Substitutions in a Minibinder Directed at an MGMT Family Protein

Target, an MGMT family protein from Gemmatimonas sp.: MSTRPAHPSTRSTRARSAVAKRDGAPAPHVKTLTDAKGSSYPPGRMLIASPLAVQDELASVPEGRVITAPQLRARLARRFGADYTCPITTGIFLRIVAEAALEEARAGEVPVWRVVSENGALLDKLPGGPERQAARLQAEGVAVVRRRSRWFVDDMEHVAMTG

Starting binder: SKEFTDDEKEYLDHMLAVAFSKEDPKIYNELKSLLKEEKFDEFAEELKKVMNNEKFKAVKKTAKEEVPDDIAEEVIEGKEKVLKKVLN

Structure prediction before any mutation:
Amino acid sequence: MSTRPAHPSTRSTRARSAVAKRDGAPAPHVKTLTDAKGSSYPPGRMLIASPLAVQDELASVPEGRVITAPQLRARLARRFGADYTCPITTGIFLRIVAEAALEEARAGEVPVWRVVSENGALLDKLPGGPERQAARLQAEGVAVVRRRSRWFVDDMEHVAMTG
Amino acid sequence: SKEFTDDEKEYLDHMLAVAFSKEDPKIYNELKSLLKEEKFDEFAEELKKVMNNEKFKAVKKTAKEEVPDDIAEEVIEGKEKVLKKVLN
């Protein structure tokens, strides 16, 4: 209230849209980390990807297949000459990609639903939750099963990407 | 009755790796196994016993120097949120 101007255009601060976050993110870069005191990451060449790099990599996952989060990170690391890709930032970028696709009405074109956890569990963070992801995977012929309150890809050996 | 999302498990896994994988591999492997097996209540209790480790306490404050500025606060908030969940 104390910051509101007299005119109807009162929005002085607004969270950036997912499209703006996707498009405005810095380009991917590789950091060389040593075993320095106080570092929060293992030593080595670590990729900080970007939402667009994550989106571009997903284009390689065809209908009827899935990619695990570790596989996605390994592919990004290889593409950009790194030893590994930061899991925390990559997870955030994946969410931004999913939200941006929804904002652009392109949710059916950007295959974020084909990303699963290492053990085949469906993801909680995608728009519509794991139930919508399950429905999208089922529509592509990927078998999913419910175990208690969670969804899993049934036969990872047959549907997971190679390498 | 604790539950962690996939994102929260990723935050925890990386904090464990940084703090313990080299310094105390036995604790690292124990905590990582509990997290992978989704034994979350046991995980939280075991992590509480070692949370005062200096490297583990420092992991939170280095995010700004190691991730893009535009998401650094989100990373710090995610780490804080998951650690509060461990303590509760």

All structures and effects described here were computed by a prediction model rather than measured, and real binding may differ.

The first mutant carried E74→D, and its predicted binding deteriorated relative to the starting design, which served as the initial template. In helix 5 of the binder, E74 had rested against target I92 and formed a salt bridge with target R95. Aspartate kept the charge but neither contact, presumably because it was too short.

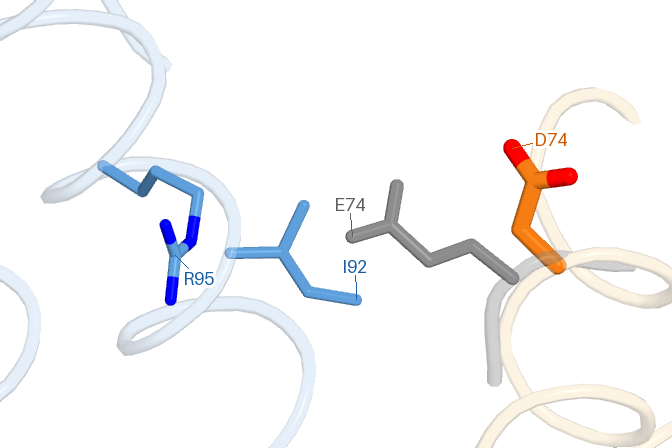
E74→D beside target I92 and R95, with the old side chain in gray, the new one in orange and target residues in blue. Dashes in these pictures mark polar contacts in a single prediction; the description keeps to bonds found in a majority of the models.

Under E10→K, predicted binding was much worse. The helix 1 glutamate had paired with target R73, and the mutant could not be placed reliably on the target. Repulsion between lysine and that arginine was a plausible cause.

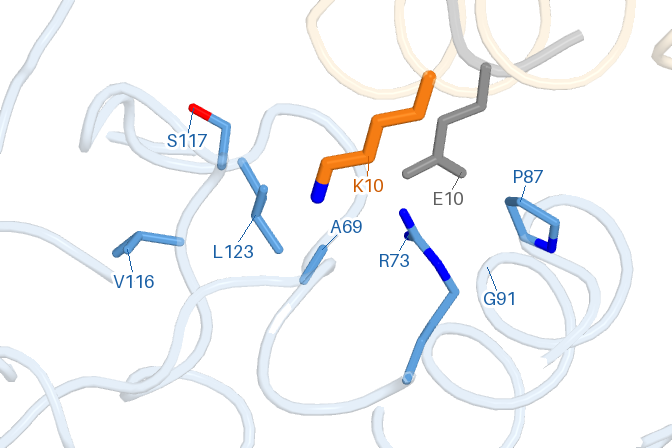
E10→K overlaid on the template's pose, near target R73, P87 and S117.

According to the model, K22→Y probably lowered affinity sharply. K22, in helix 1, had made no lasting contact with the target, so the contacts did not explain why the mutant's placement became uncertain.

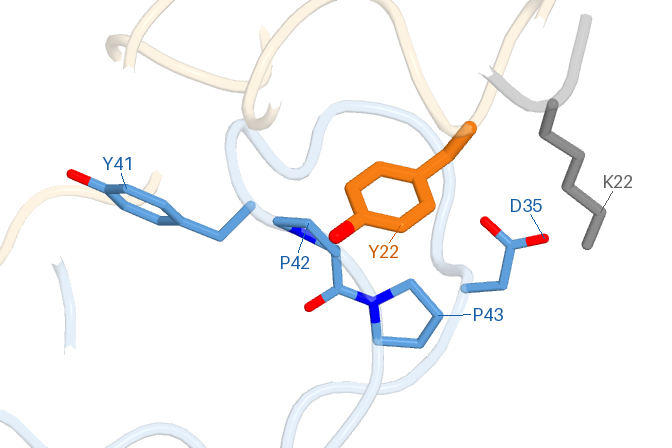
K22→Y overlaid on the template's pose, near target D35, Y41, P42 and P43.

Relative to the template, D13→N strengthened the predicted association. Neither side chain at this helix 1 position engaged the target steadily, so the benefit of removing the charge was probably indirect. The binder shifted: its E3 paired with target R150, and its D6 met target P70 and hydrogen-bonded to the backbone of target E118, while its D7 left target K125. This mutant became the template.

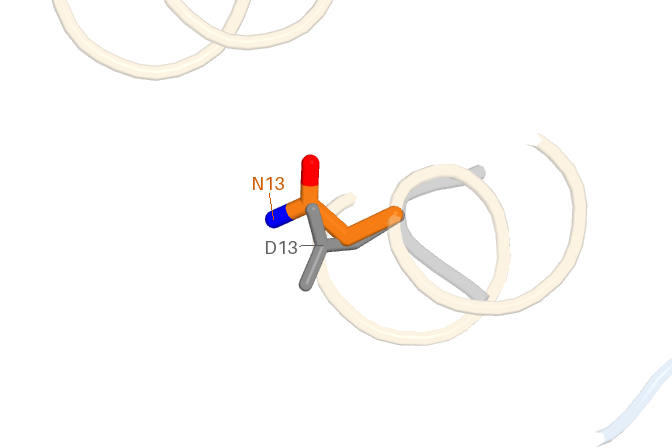
D13→N with the old binder overlaid on the new pose and no target residue near enough to show.

With K9→L, E38→H and E66→Q together, modelled binding deteriorated greatly. Binder position 9 remained free of steady contacts, loop position 38 lost a hydrogen bond to target N119, and Q66 in helix 4 only grazed target K31, against which the glutamate had lain. The binder also moved, and no single substitution could be blamed.

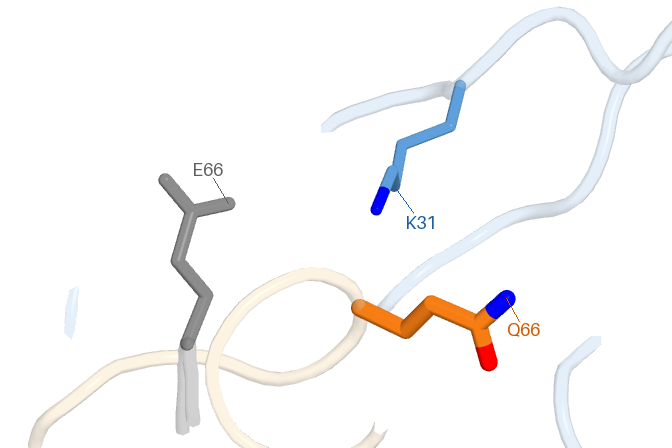
E66→Q beside target K31, with the old binder overlaid on the new pose.

Under I71→S, binding was predicted to be far poorer. This loop isoleucine had sat against target I92 and F93, and without it the model found no dependable arrangement. A small polar serine probably could not cover that hydrophobic patch.

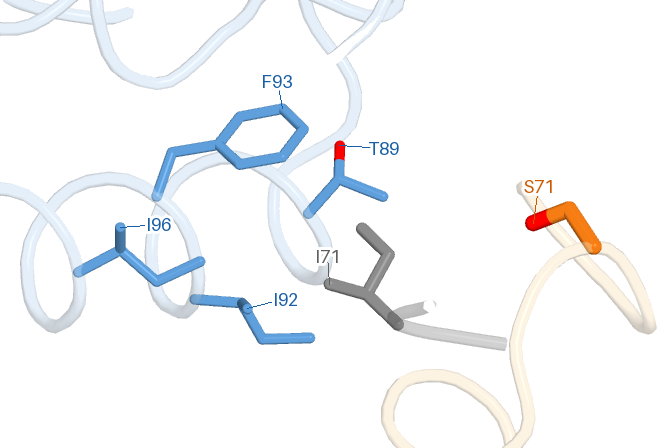
I71→S overlaid on the template's pose, near target T89, I92, F93 and I96.

The combination of A58→M, E66→A and P68→D probably reduced affinity substantially, by the model's estimate. In helix 4, M58 lost the alanine's faint contact with target G38, and A66 hydrogen-bonded to target K31 through the backbone. Loop residue D68 met target P26, as proline had. A shift in pose cost binder E3 and D6 their contacts with target R150, P70 and E118, but the responsible substitution was not isolated.

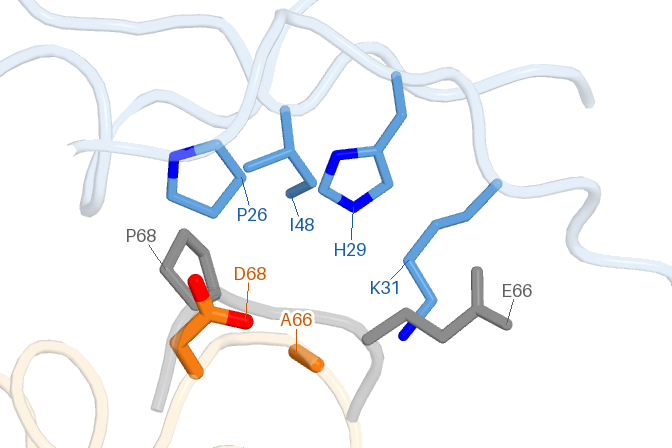
E66→A and P68→D near target P26, H29, K31 and I48.

Compared with the template, S21→K, G78→D and K79→Y greatly strengthened the predicted association. Binder position 21 in helix 1 had no steady contact before or after. In helix 5, D78 formed a salt bridge with target R95 where glycine had offered nothing, and Y79 merely brushed target I88, whereas the lysine had lain against target Y41. The pose shifted, reuniting binder D7 with target K125. The new charge pair was a plausible contributor, although none of the substitutions was tested alone. All three were carried forward.

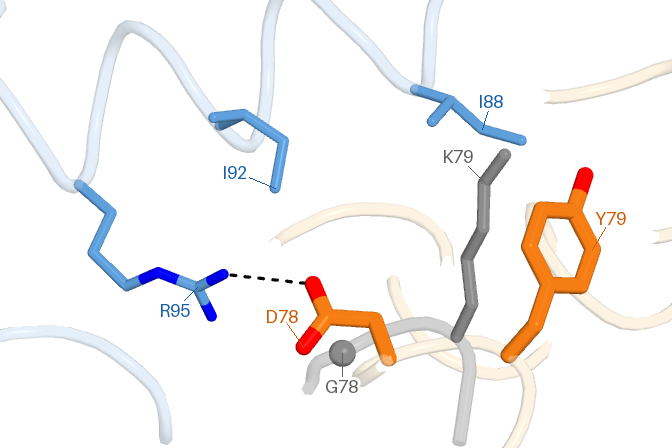
K79→Y and G78→D near target I88, I92 and R95, with the old binder overlaid on the new pose.

With E74→W, computed binding fell steeply. In this template, E74 formed salt bridges with target K21 and R95 while lying against target I92. Tryptophan touched all of these and target I96 too, but made no salt bridge. Wider contact apparently could not replace polar pairing beside these basic residues.

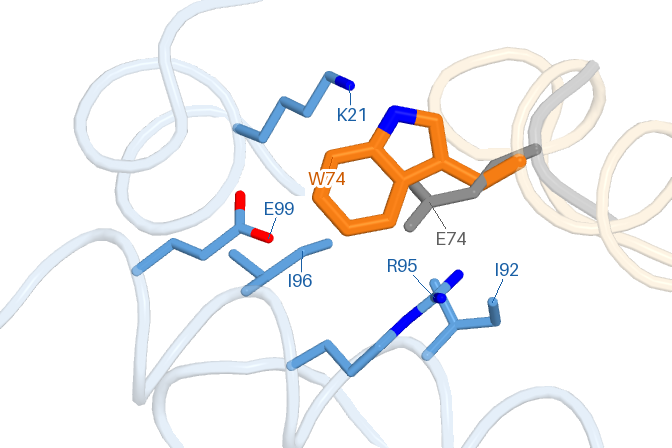
E74→W among target K21, I92, R95, I96 and E99.

Under T5→Y, predicted binding was essentially unaffected, and the template was retained. The loop threonine had touched target D124; tyrosine also reached target L123, P130 and R150 and hydrogen-bonded to the backbone of target S149. These gains may have been offset as binder D6 and D7 lost their polar links to target S117 and K125.

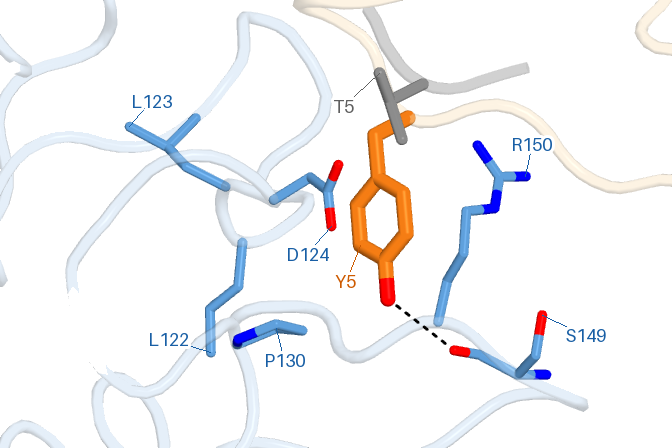
T5→Y near target L123, D124, P130, S149 and R150.

The model indicated that D7→S, Y11→W and E38→H probably lowered affinity considerably. In helix 1, serine gave up the salt bridge to target K125, while tryptophan extended the tyrosine's contact with target I88 to I92. H38 lost a marginal contact with target R150, and binder V75 came away from target I88. The individual effects could not be separated.

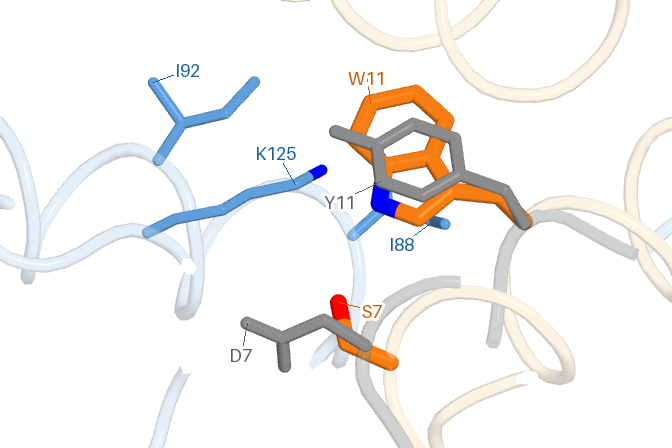
Y11→W and D7→S near target I88, I92 and K125.

Relative to the template, E74→Y did not appreciably alter the predicted association and was not adopted. Tyrosine gave up the glutamate's salt bridges but hydrogen-bonded to target K21 and E99 and lay against target I92 and I96. Binder D70, E73 and D78 also gained salt bridges, with target R16, K21 and K125 respectively. Taken with the aspartate and tryptophan mutants, this suggested that position 74 needed both reach and a polar tip.

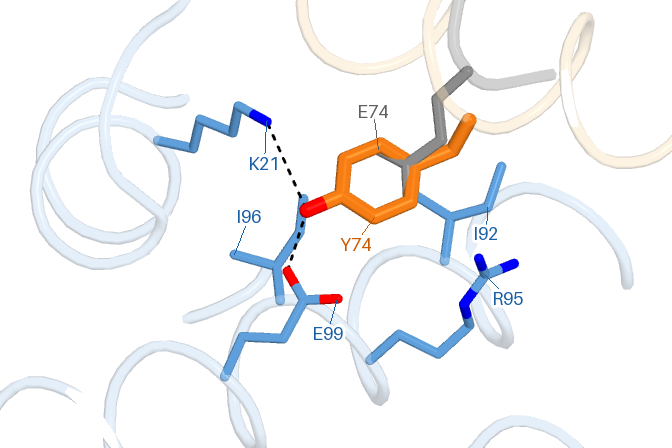
E74→Y among target K21, I92, R95, I96 and E99.

With E65→Q, modelled binding held steady, and the template stayed the same. Both side chains at this helix 4 position only skimmed target K31, so the charge appeared dispensable.

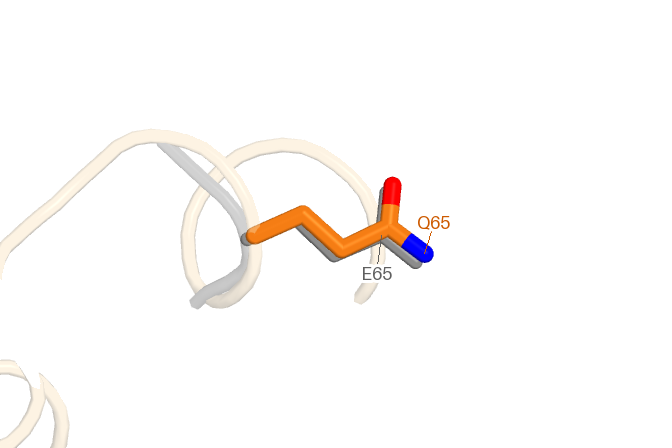
E65→Q, with no target residue near enough to show.

Under K81→E, predicted binding was better. The helix 5 lysine had lacked a steady partner, whereas glutamate formed a salt bridge with target K125, which binder D7 released. Binder H14 also settled against target S39. Replacing a like charge with an opposite one near K125 probably accounted for the gain, and the substitution joined the template.

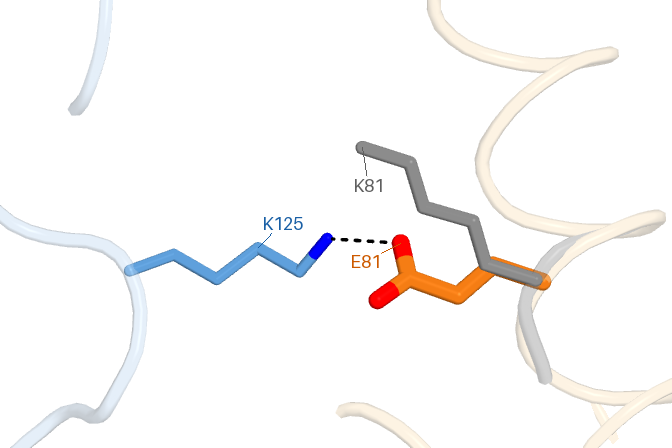
K81→E beside target K125.

In the model, K21→R, V67→I and E74→K together probably caused a large loss of affinity. Binder K21 had hydrogen-bonded to the backbone of target S39; arginine paired with target D35 instead, and binder H14 and A17 left S39. Loop residue I67 kept the valine's contact with target T89. K74 still met target I92 but lost the salt bridge to target K21. Either the charge reversal or the altered helix 1 contacts could have been responsible.

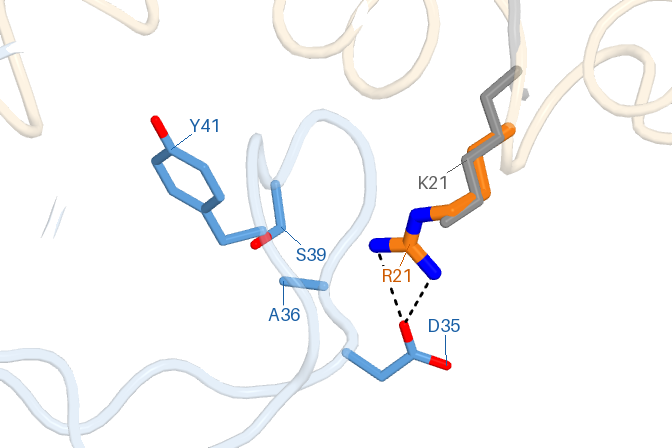
Binder K21→R near target D35, A36, S39 and Y41.

Compared with the template, A17→L weakened the predicted association. The helix 1 alanine had fitted against target S39 and S40. Leucine made no lasting contact, and binder H14 and K21 also lost hold of S39, suggesting that it was too bulky for this close approach.

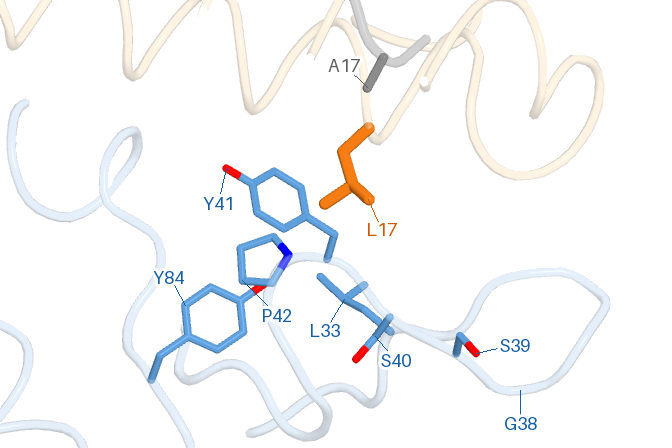
A17→L near target G38, S39, S40 and Y41.

With Y11→R, computed binding declined. The tyrosine had leaned on target I88, whereas arginine hydrogen-bonded to its backbone and brought a positive charge close to target R95. Binder E3 and E10 gained salt bridges with target R150 and R73, but helix 1 detached from target S39. Repulsion and the loss of hydrophobic contact probably outweighed the gains.

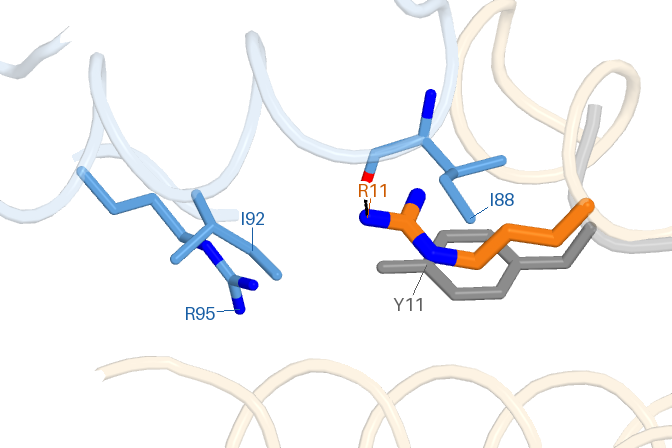
Y11→R near target I88, I92 and R95.

Under N13→V, E66→G and D70→E, predicted binding was worse. V13 lost the asparagine's slight contact with target S40, and G66 lost a backbone hydrogen bond to target K31. Loop residue E70, like the aspartate, only grazed target R16 and P26. Binder H14 moved from target S39 to I88. The decline could not be assigned to one substitution.

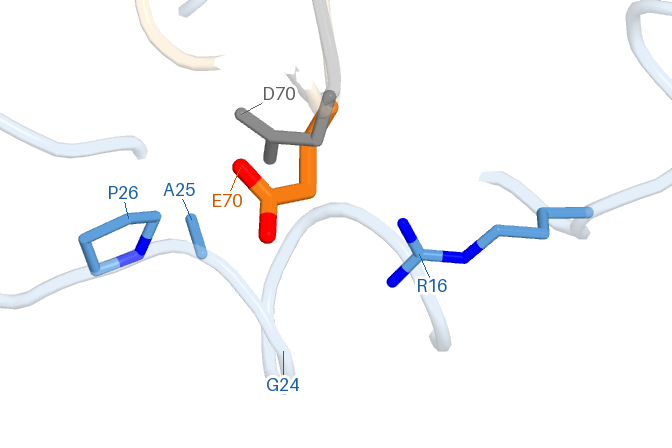
D70→E near target R16, G24, A25 and P26.

The best design overall therefore combined D13→N, S21→K, G78→D, K79→Y and K81→E. It had a confidently modelled interface and was predicted to bind far better than the starting design.

Final binder: SKEFTDDEKEYLNHMLAVAFKKEDPKIYNELKSLLKEEKFDEFAEELKKVMNNEKFKAVKKTAKEEVPDDIAEEVIEDYEEVLKKVLN

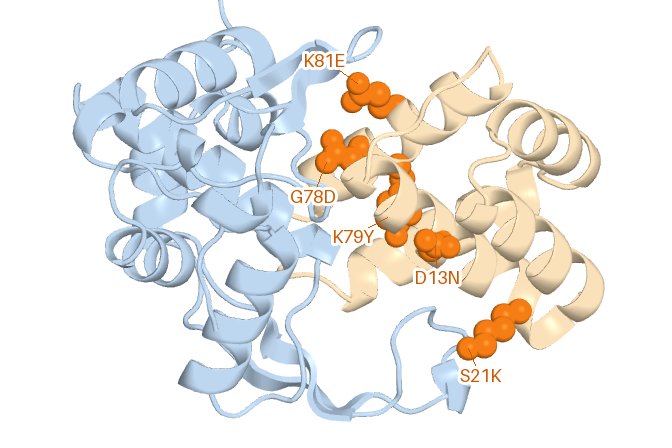
The final complex, with the target in pale blue, the binder in pale orange and side chains that differ from the start as orange spheres.

For this target, the predictions favored a hydrophobic center bordered by acidic side chains. Binder Y11, V67, I71 and V75 covered the patch formed by target I88, T89, I92 and F93. Binder E74, D78 and E81 matched the surrounding target K21, R95 and K125, with position 74 suited to a long, polar-tipped residue such as glutamate or tyrosine. A small side chain at binder position 17 accompanied close contact of binder H14 and K21 with the target loop around S39, and a neutral asparagine was preferred to aspartate at 13. The predictions disfavored positive charge at binder positions 10, 11 and 81, tyrosine at 22, added bulk at 17, a small polar residue at 71, and aspartate or tryptophan at 74. Additional contacts alone did not ensure better predicted binding.